How a Nanobody Meets One Face of a Reverse Transcriptase-Like Protein

The surface to cover here is a mixed one. Greasy leucines on a strand sit beside an acidic residue, and a loop nearby offers a proline and exposed backbone. It belongs to a reverse transcriptase-like protein from Lapidilactobacillus, and the binder is a nanobody. The structures are predicted, and every verdict on binding below is computed from them; nothing has been measured.

Target sequence: MLWLATDAAVDDGQMRAGIGIAIYNLERTIDLQFSRSIDYQDNHHAEFQAVLEGVHEISANLQAATDTVVLLTDSQIVKDSLEKRYAKHYAKETAQILQYTDQFPLFLIKLVGDRDNRAAHQLARQAVYRD

Starting nanobody: QVQLQESGGGLVQSGGSLRLSCAASRNILDFIQIGWYRQAPGNQRELVASILNSGRIYYVDSVKGRFTISRDIAENTVYLQMNSLNPEDTAVYYCKGLELVDGDLYEYWGKGTQVTVSS

A model of the two together, with the target as the first chain:
């Protein structure tokens, strides 16, 4: 089982966006953290990008090590879009993510608050303000 | 208390077949996923095949076309039909049930059954 924790942060005043990604198992023999600045669009787009990069990393490098991926996100729109397999305004992002997650044995989404997603949150904020 | 019991392991010649059974102590649809895993000496435990409560099936590439996962809901049993066995399939085979209760995930493992494929 792999946990995929993702978060995004935006600064509208600076027109900056960042994503944070943490991938780990219970034993912590896998414990990966990434942050990256992305092109600013809106907060929801940034949330989808964080998930896309997380599932890409798992598919490319970690799929042999896992049977179940649990996404931890604070984004209701991400959860709804992926579970419904439809998003009116984020259809491209939704389809890109599903292309990877459809290949996973099991992909689950858990909506979480800030306390349960601190690592990804900090990584996203670091990427917004990093020069 | 959830219990999973594997059976059907044994010694078989290369090219042979075995059918493993995983009997659950309760309704197998209570698990969002049931899977077969294997562990050879010196290796990590790896997924072989799984079935979701929806009926969606997954196989790892190394067993596609040779192994078939199935279930009998009335008997609370999941099966693994293993055909065209080769020595690299030698391992202890485990049944795992995954349950989702109020947003929490619970794993249940059987004790395993030995499969040995001779040359």

Residues are numbered sequentially along each chain. In the starting model, the binder's Ile32, Gln33, Leu52 and Leu105 pack against target Leu106, Leu108 or both, and Leu105 also reaches target Met1. Binder Tyr37 and Lys96 engage target Asp67, by a hydrogen bond and a salt bridge. Binder Leu47 and Tyr58 lie against target Pro105, while binder Arg56 hydrogen-bonds to backbone in the loop at 102 to 105. This nanobody is the first parent sequence, and each mutant is compared with the current parent.

If Leu98 to Lys and Gly103 to Gln, both in CDR3, were made together, would you call the result a stronger or weaker binder?

Prediction: Stronger, and the mutant becomes the parent sequence. Leu98 and Gly103 made only slight contact. Lys98 forms a salt bridge with target Asp67 and a hydrogen bond to target Thr68; Gln103 packs on target Lys110 and hydrogen-bonds to the backbone of target Leu111. Binder Asp104 also gains a salt bridge with target Lys110, though Ile32 and Leu52 lose some leucine packing. Polar side chains probably suit this edge, but the pair cannot be credited separately.

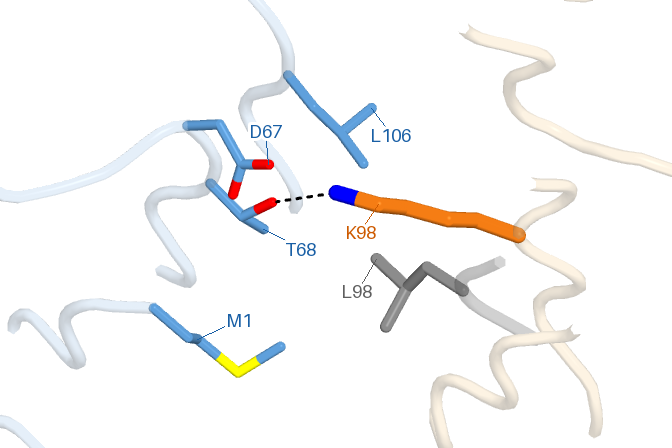
Leu98 to Lys, with the old side chain gray, the new one orange, and target Met1, Asp67, Thr68 and Leu106 blue. Only one of the repeated predictions is pictured each time, with dashes for its possible hydrogen bonds; the text follows the consensus of the predictions, so the two can differ.

Predict the direction in which Ile32 to Trp, in CDR1, shifts affinity for the target.

Prediction: Downward, by a large margin, so the parent stays. Ile32 packs on target Leu106. The mutant's placement on the target is too uncertain to read contacts from, but Trp is much bulkier than Ile and may not fit there.

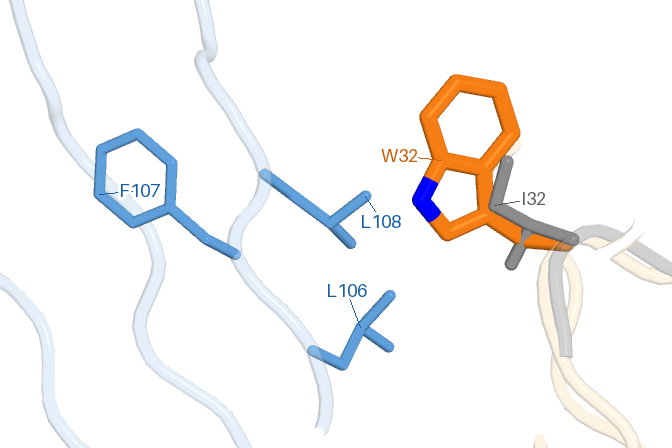
Ile32 to Trp laid onto the parent's pose, near target Leu106, Phe107 and Leu108.

Is the pair Ser50 to Thr in CDR2 and Gln103 to Leu in CDR3 tolerated without loss of affinity?

Prediction: No, much affinity is lost, and the parent is kept. Ser50 only grazes target Pro105, whereas Gln103 packs on target Lys110 and bonds to the backbone of target Leu111. Leu cannot make that side-chain hydrogen bond, which may contribute. With no dependable pose and two substitutions, the blame stays undivided.

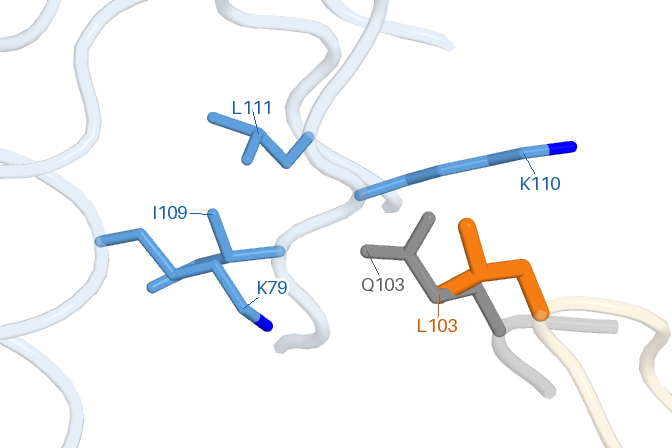
Gln103 to Leu laid onto the parent's pose, near target Lys79, Ile109, Lys110 and Leu111.

What happens to binding if we go with Lys98 to Gly in CDR3?

Prediction: Binding gets weaker, and the parent remains. Gly98 has no side chain to replace the salt bridge with target Asp67 or the hydrogen bond to target Thr68. Binder Gln33 shifts its bonding from target Pro105 to Asp67 and Thr68, while Leu47 loses its packing on Pro105. This single substitution suggests that Lys98 matters, and that Gln33 cannot fully stand in for it.

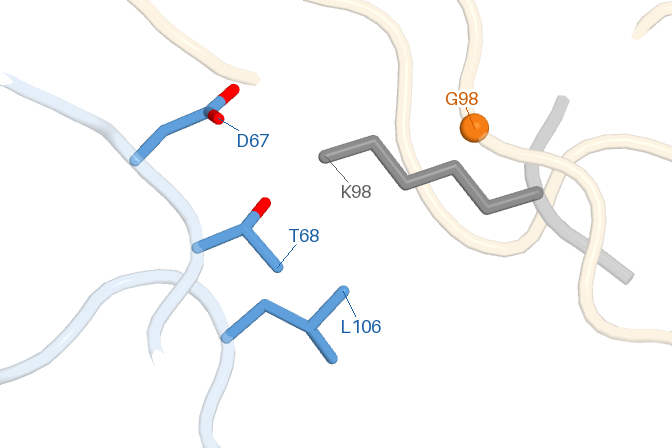
Lys98 to Gly, shown with target Asp67, Thr68 and Leu106.

If Arg56 to Lys in CDR2 and Lys98 to His in CDR3 were made together, would you call the result a stronger or weaker binder?

Prediction: Weaker, by a wide margin; the parent is unchanged. Arg56 makes a salt bridge with target Asp102, despite target Arg85 lying close with the same charge. Lys98 holds target Asp67 and Thr68. His is usually less positively charged than Lys, a possible reason for some of the loss, but the mutant has no reliable pose and the two effects cannot be separated.

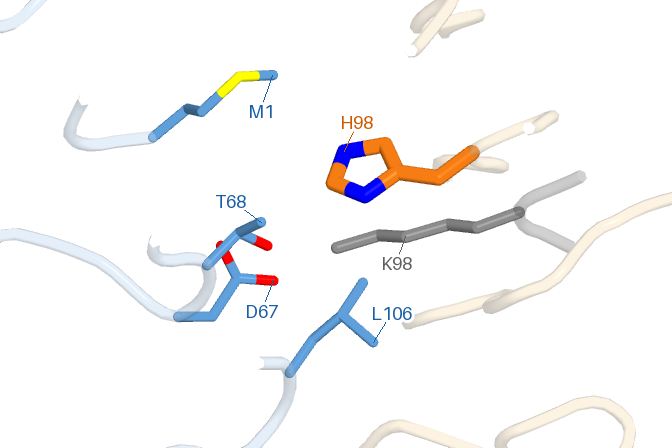
Lys98 to His, shown with target Met1, Asp67, Thr68 and Leu106.

Predict the direction in which Ile32 to Trp in CDR1, joined by Glu107 to Phe in CDR3, shifts affinity for the target.

Prediction: Downward, again steeply, and the parent holds. Trp32 alone was already predicted to be very harmful, probably through its bulk at target Leu106. Glu107 makes only a glancing contact with target Met1. Without a settled pose, what Phe107 adds is unknown.

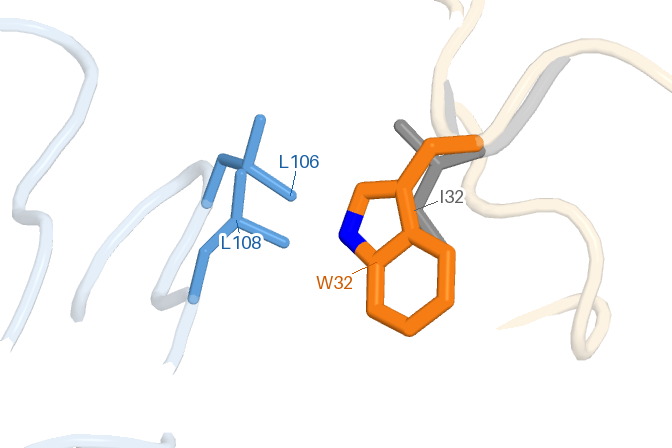
Ile32 to Trp laid onto the parent's pose, near target Leu106 and Leu108.

Is Gln103 to Val in CDR3 tolerated without loss of affinity?

Prediction: No, the loss is large, and the parent stays. Here position 103 is tested alone. Gln103 packs on target Lys110 and hydrogen-bonds to the backbone of target Leu111; Val has no polar group in its side chain to keep that bond, a likely reason for the drop. The mutant's own contacts cannot be read with confidence.

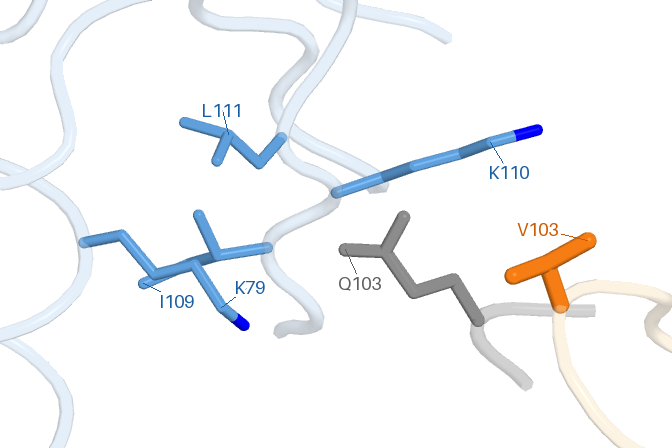
Gln103 to Val, shown with target Lys79, Ile109, Lys110 and Leu111.

What happens to binding if we go with Gln103 to Leu and Leu105 to Ile, both in CDR3?

Prediction: It gets far weaker, so the parent is retained. Leu103, like Val103, lacks the polar group that serves the backbone of target Leu111. Leu105 packs on target Met1 and Leu108, and Ile is a differently shaped replacement of similar greasiness. The pose is unclear, so the share owed to Ile105 is too.

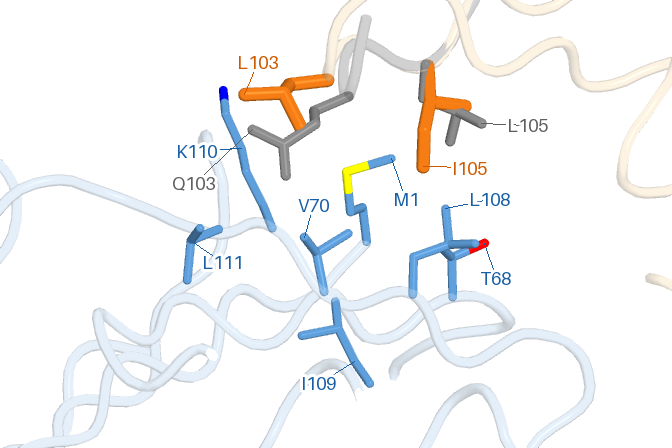
Gln103 to Leu and Leu105 to Ile laid onto the parent's pose, near target Met1, Thr68, Val70, Leu108, Ile109, Lys110 and Leu111.

If Leu52 to Ile in CDR2 and Asp104 to Glu in CDR3 were made together, would you call the result a stronger or weaker binder?

Prediction: Weaker, and the parent carries on. Ile52 keeps the same light touch on target Pro105 and Leu106 that Leu52 had. Glu104, however, loses the salt bridge that Asp104 makes with target Lys110, and binder Gln103 stops packing on that lysine. Glu has the same charge but a longer side chain, so length may matter here, though the substitutions were not tested apart.

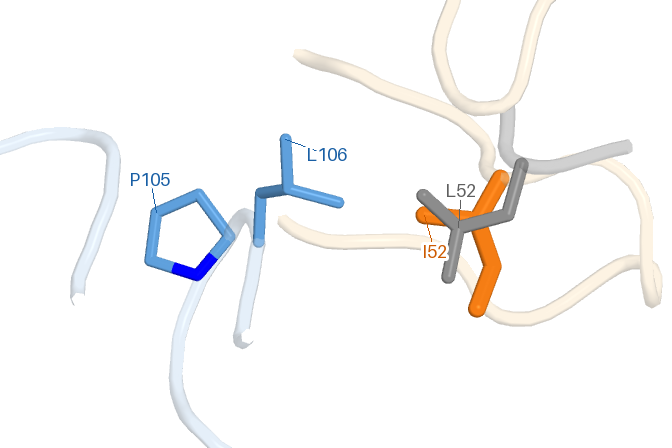
Leu52 to Ile, shown with target Pro105 and Leu106.

Predict the direction in which Tyr58 to Arg, in CDR2, shifts affinity for the target.

Prediction: Downward, and severely; the parent stands. Tyr58 packs its aromatic ring on target Pro105. Arg is charged and has no ring, so it probably makes a poorer partner for proline. Where the mutant would sit is not clear from the model.

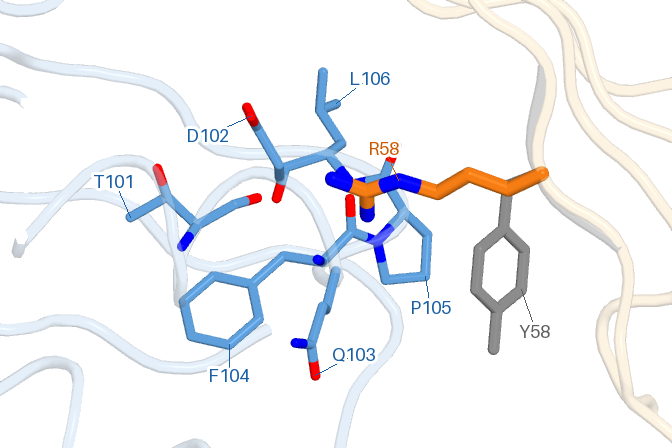
Tyr58 to Arg laid onto the parent's pose, near target Thr101, Asp102, Gln103, Phe104, Pro105 and Leu106.

Is Asp104 to Ile in CDR3 tolerated without loss of affinity?

Prediction: No, affinity is lost, and the parent is kept. Uncharged Ile104 cannot form the salt bridge with target Lys110 and makes no lasting contact of its own. Binder Gln103 also loses its hydrogen bond to the backbone of target Leu111. The missing charge is the likeliest explanation.

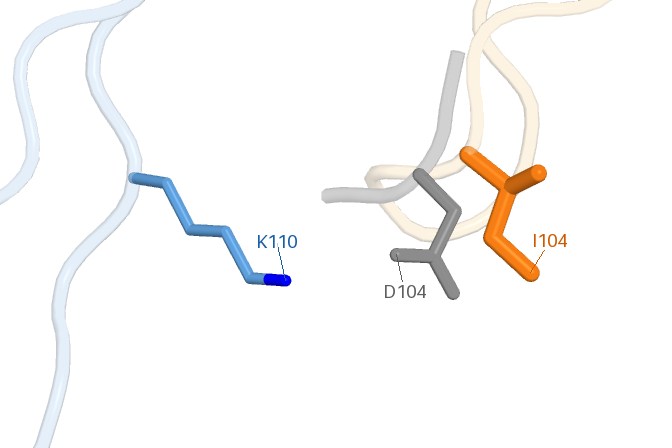
Asp104 to Ile, shown with target Lys110.

What happens to binding if we go with Gln33 to Ile in CDR1?

Prediction: Binding becomes much weaker, leaving the parent in place. Gln33 does two jobs: it packs on target Leu106 and hydrogen-bonds to the backbone of target Pro105. Ile could offer greasy contact but not the hydrogen bond, which may be why it fails. No trustworthy pose shows what it does instead.

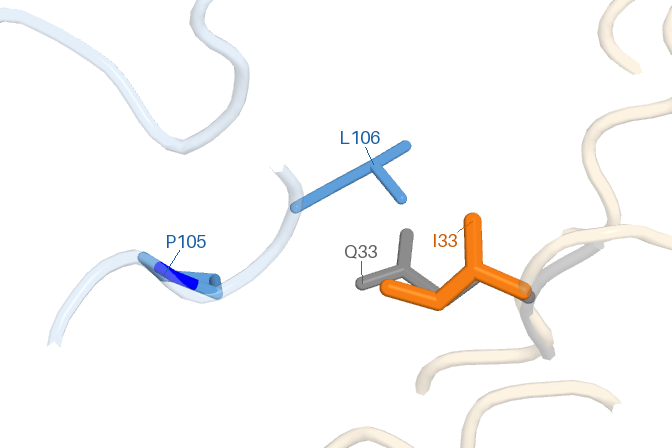
Gln33 to Ile laid onto the parent's pose, near target Pro105 and Leu106.

If Tyr58 to Trp, in CDR2, were made, would you call the result a stronger or weaker binder?

Prediction: Stronger, and Trp58 is carried into a new parent sequence. Tyr58 packs on target Pro105; Trp58 keeps that packing and adds a hydrogen bond to the backbone of target Gln103. A larger aromatic side chain that still offers a polar group seems to suit this loop.

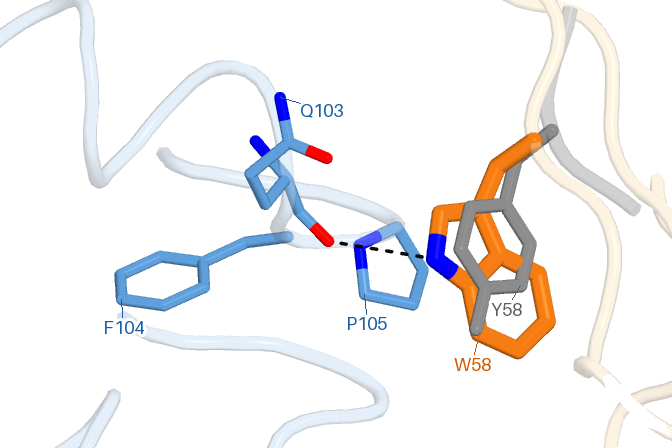
Tyr58 to Trp, shown with target Gln103, Phe104 and Pro105.

Predict the direction in which Ser50 to Asn, in CDR2, shifts affinity for the target.

Prediction: Downward, by a large amount, so the Trp58 parent stays. Ser50 makes only slight contact with target Pro105, so its contacts do not explain so big a drop. Asn is larger than Ser, and crowding is possible, but the mutant's uncertain pose cannot confirm it.

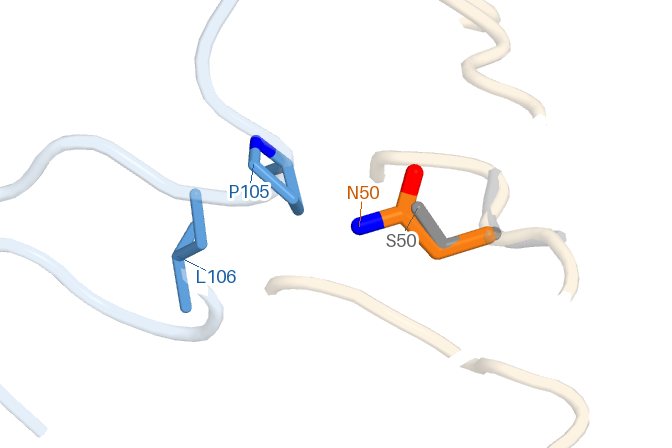
Ser50 to Asn laid onto the parent's pose, near target Pro105 and Leu106.

Is Leu52 to Trp in CDR2 tolerated without loss of affinity?

Prediction: No, the loss is heavy, and the parent is unchanged. Leu52 lightly touches target Pro105 and Leu106. Trp is far larger, and its bulk may be hard to accommodate at this spot, though no clear pose shows where it goes.

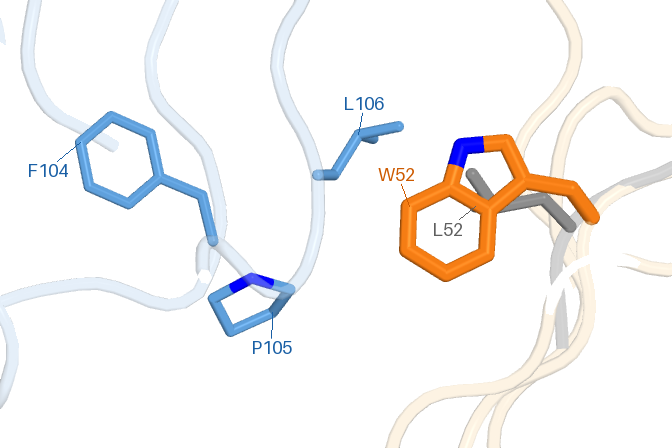
Leu52 to Trp, shown with target Phe104, Pro105 and Leu106.

What happens to binding if we go with Gln33 to Glu in CDR1 and Leu105 to Val in CDR3?

Prediction: It weakens greatly, and the parent remains. Gln33 bonds to the backbone of target Pro105 and packs on target Leu106; Glu brings a negative charge in place of a neutral group. Leu105 packs on target Leu108, and Val is smaller. Either change could hurt, and the unresolved pose does not say which does.

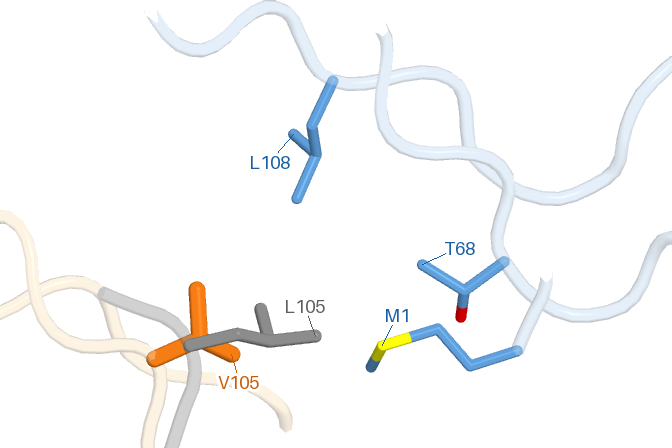
Leu105 to Val laid onto the parent's pose, near target Met1, Thr68 and Leu108.

If Trp58 to His in CDR2 and Gln103 to Leu in CDR3 were made together, would you call the result a stronger or weaker binder?

Prediction: Weaker, by a long way; the parent holds. Trp58 packs on target Pro105 and bonds to the backbone of target Gln103, while binder Gln103 serves target Lys110 and Leu111. His has a smaller ring and Leu has no polar group, so both contact sites may suffer. The model gives neither a firm pose nor a way to divide the loss.

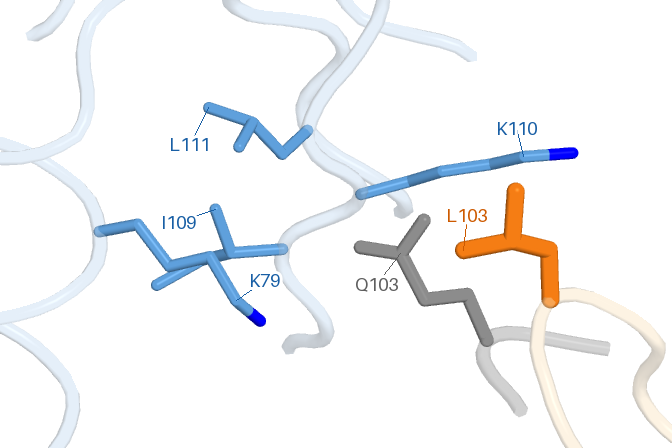
Gln103 to Leu laid onto the parent's pose, near target Lys79, Ile109, Lys110 and Leu111.

Predict the direction in which Gln33 to Gly, in CDR1, shifts affinity for the target.

Prediction: Downward, and sharply, so the parent is kept. Gly has no side chain to bond to the backbone of target Pro105 or pack on target Leu106. Losing both roles is a plausible cause, even though the mutant's pose is not dependable.

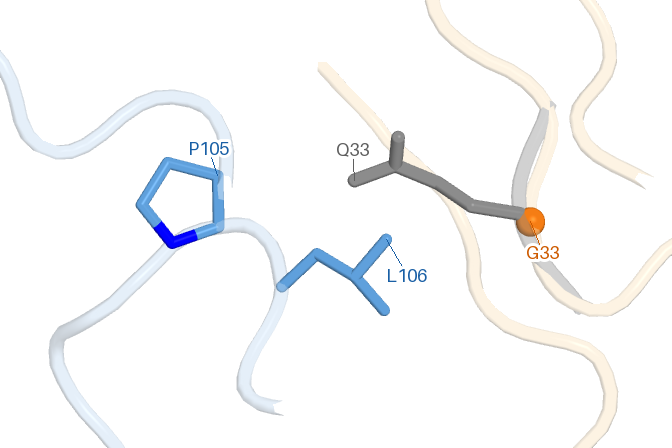
Gln33 to Gly laid onto the parent's pose, near target Pro105 and Leu106.

The best design overall is therefore the parent carrying Lys98, Gln103 and Trp58, predicted to bind far better than the starting nanobody.

Final nanobody: QVQLQESGGGLVQSGGSLRLSCAASRNILDFIQIGWYRQAPGNQRELVASILNSGRIWYVDSVKGRFTISRDIAENTVYLQMNSLNPEDTAVYYCKGKELVDQDLYEYWGKGTQVTVSS

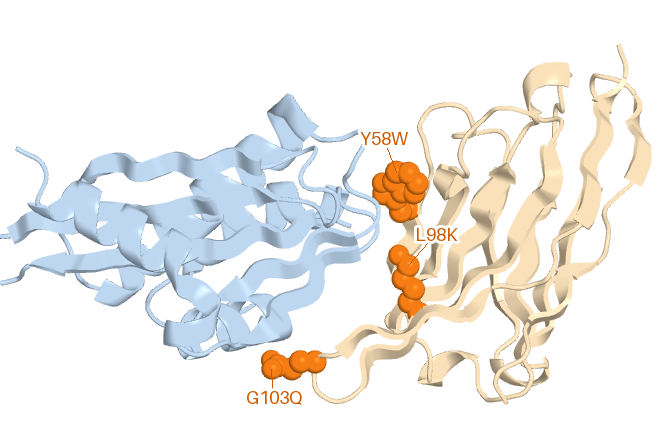
The whole final complex, with the target pale blue, the binder pale orange, and the side chains that differ from the start as orange spheres.

What does this target want from a binder? The predictions favor a positive Lys98 facing target Asp67 and Thr68, and a negative Asp104 facing target Lys110; the longer Glu104 did poorly, though only alongside another change. They favor a polar Gln103 for the backbone of target Leu111, since Val fails alone and Leu fails in every pairing tried. Gln33 looks hard to replace: Ile and Gly each fail alone, and Glu fails in company.

At position 58, a large aromatic side chain is favored against target Pro105, with Trp ahead of Tyr and Arg a poor choice. Near target Leu106, the predictions advise against Trp at binder positions 32 and 52. Ser50 is best left alone, for reasons its contacts do not reveal. Arg56, with its salt bridge to target Asp102, and Leu105, packed on target Leu108, are sensible to keep, but their replacements were tried only in combination, so that advice is tentative.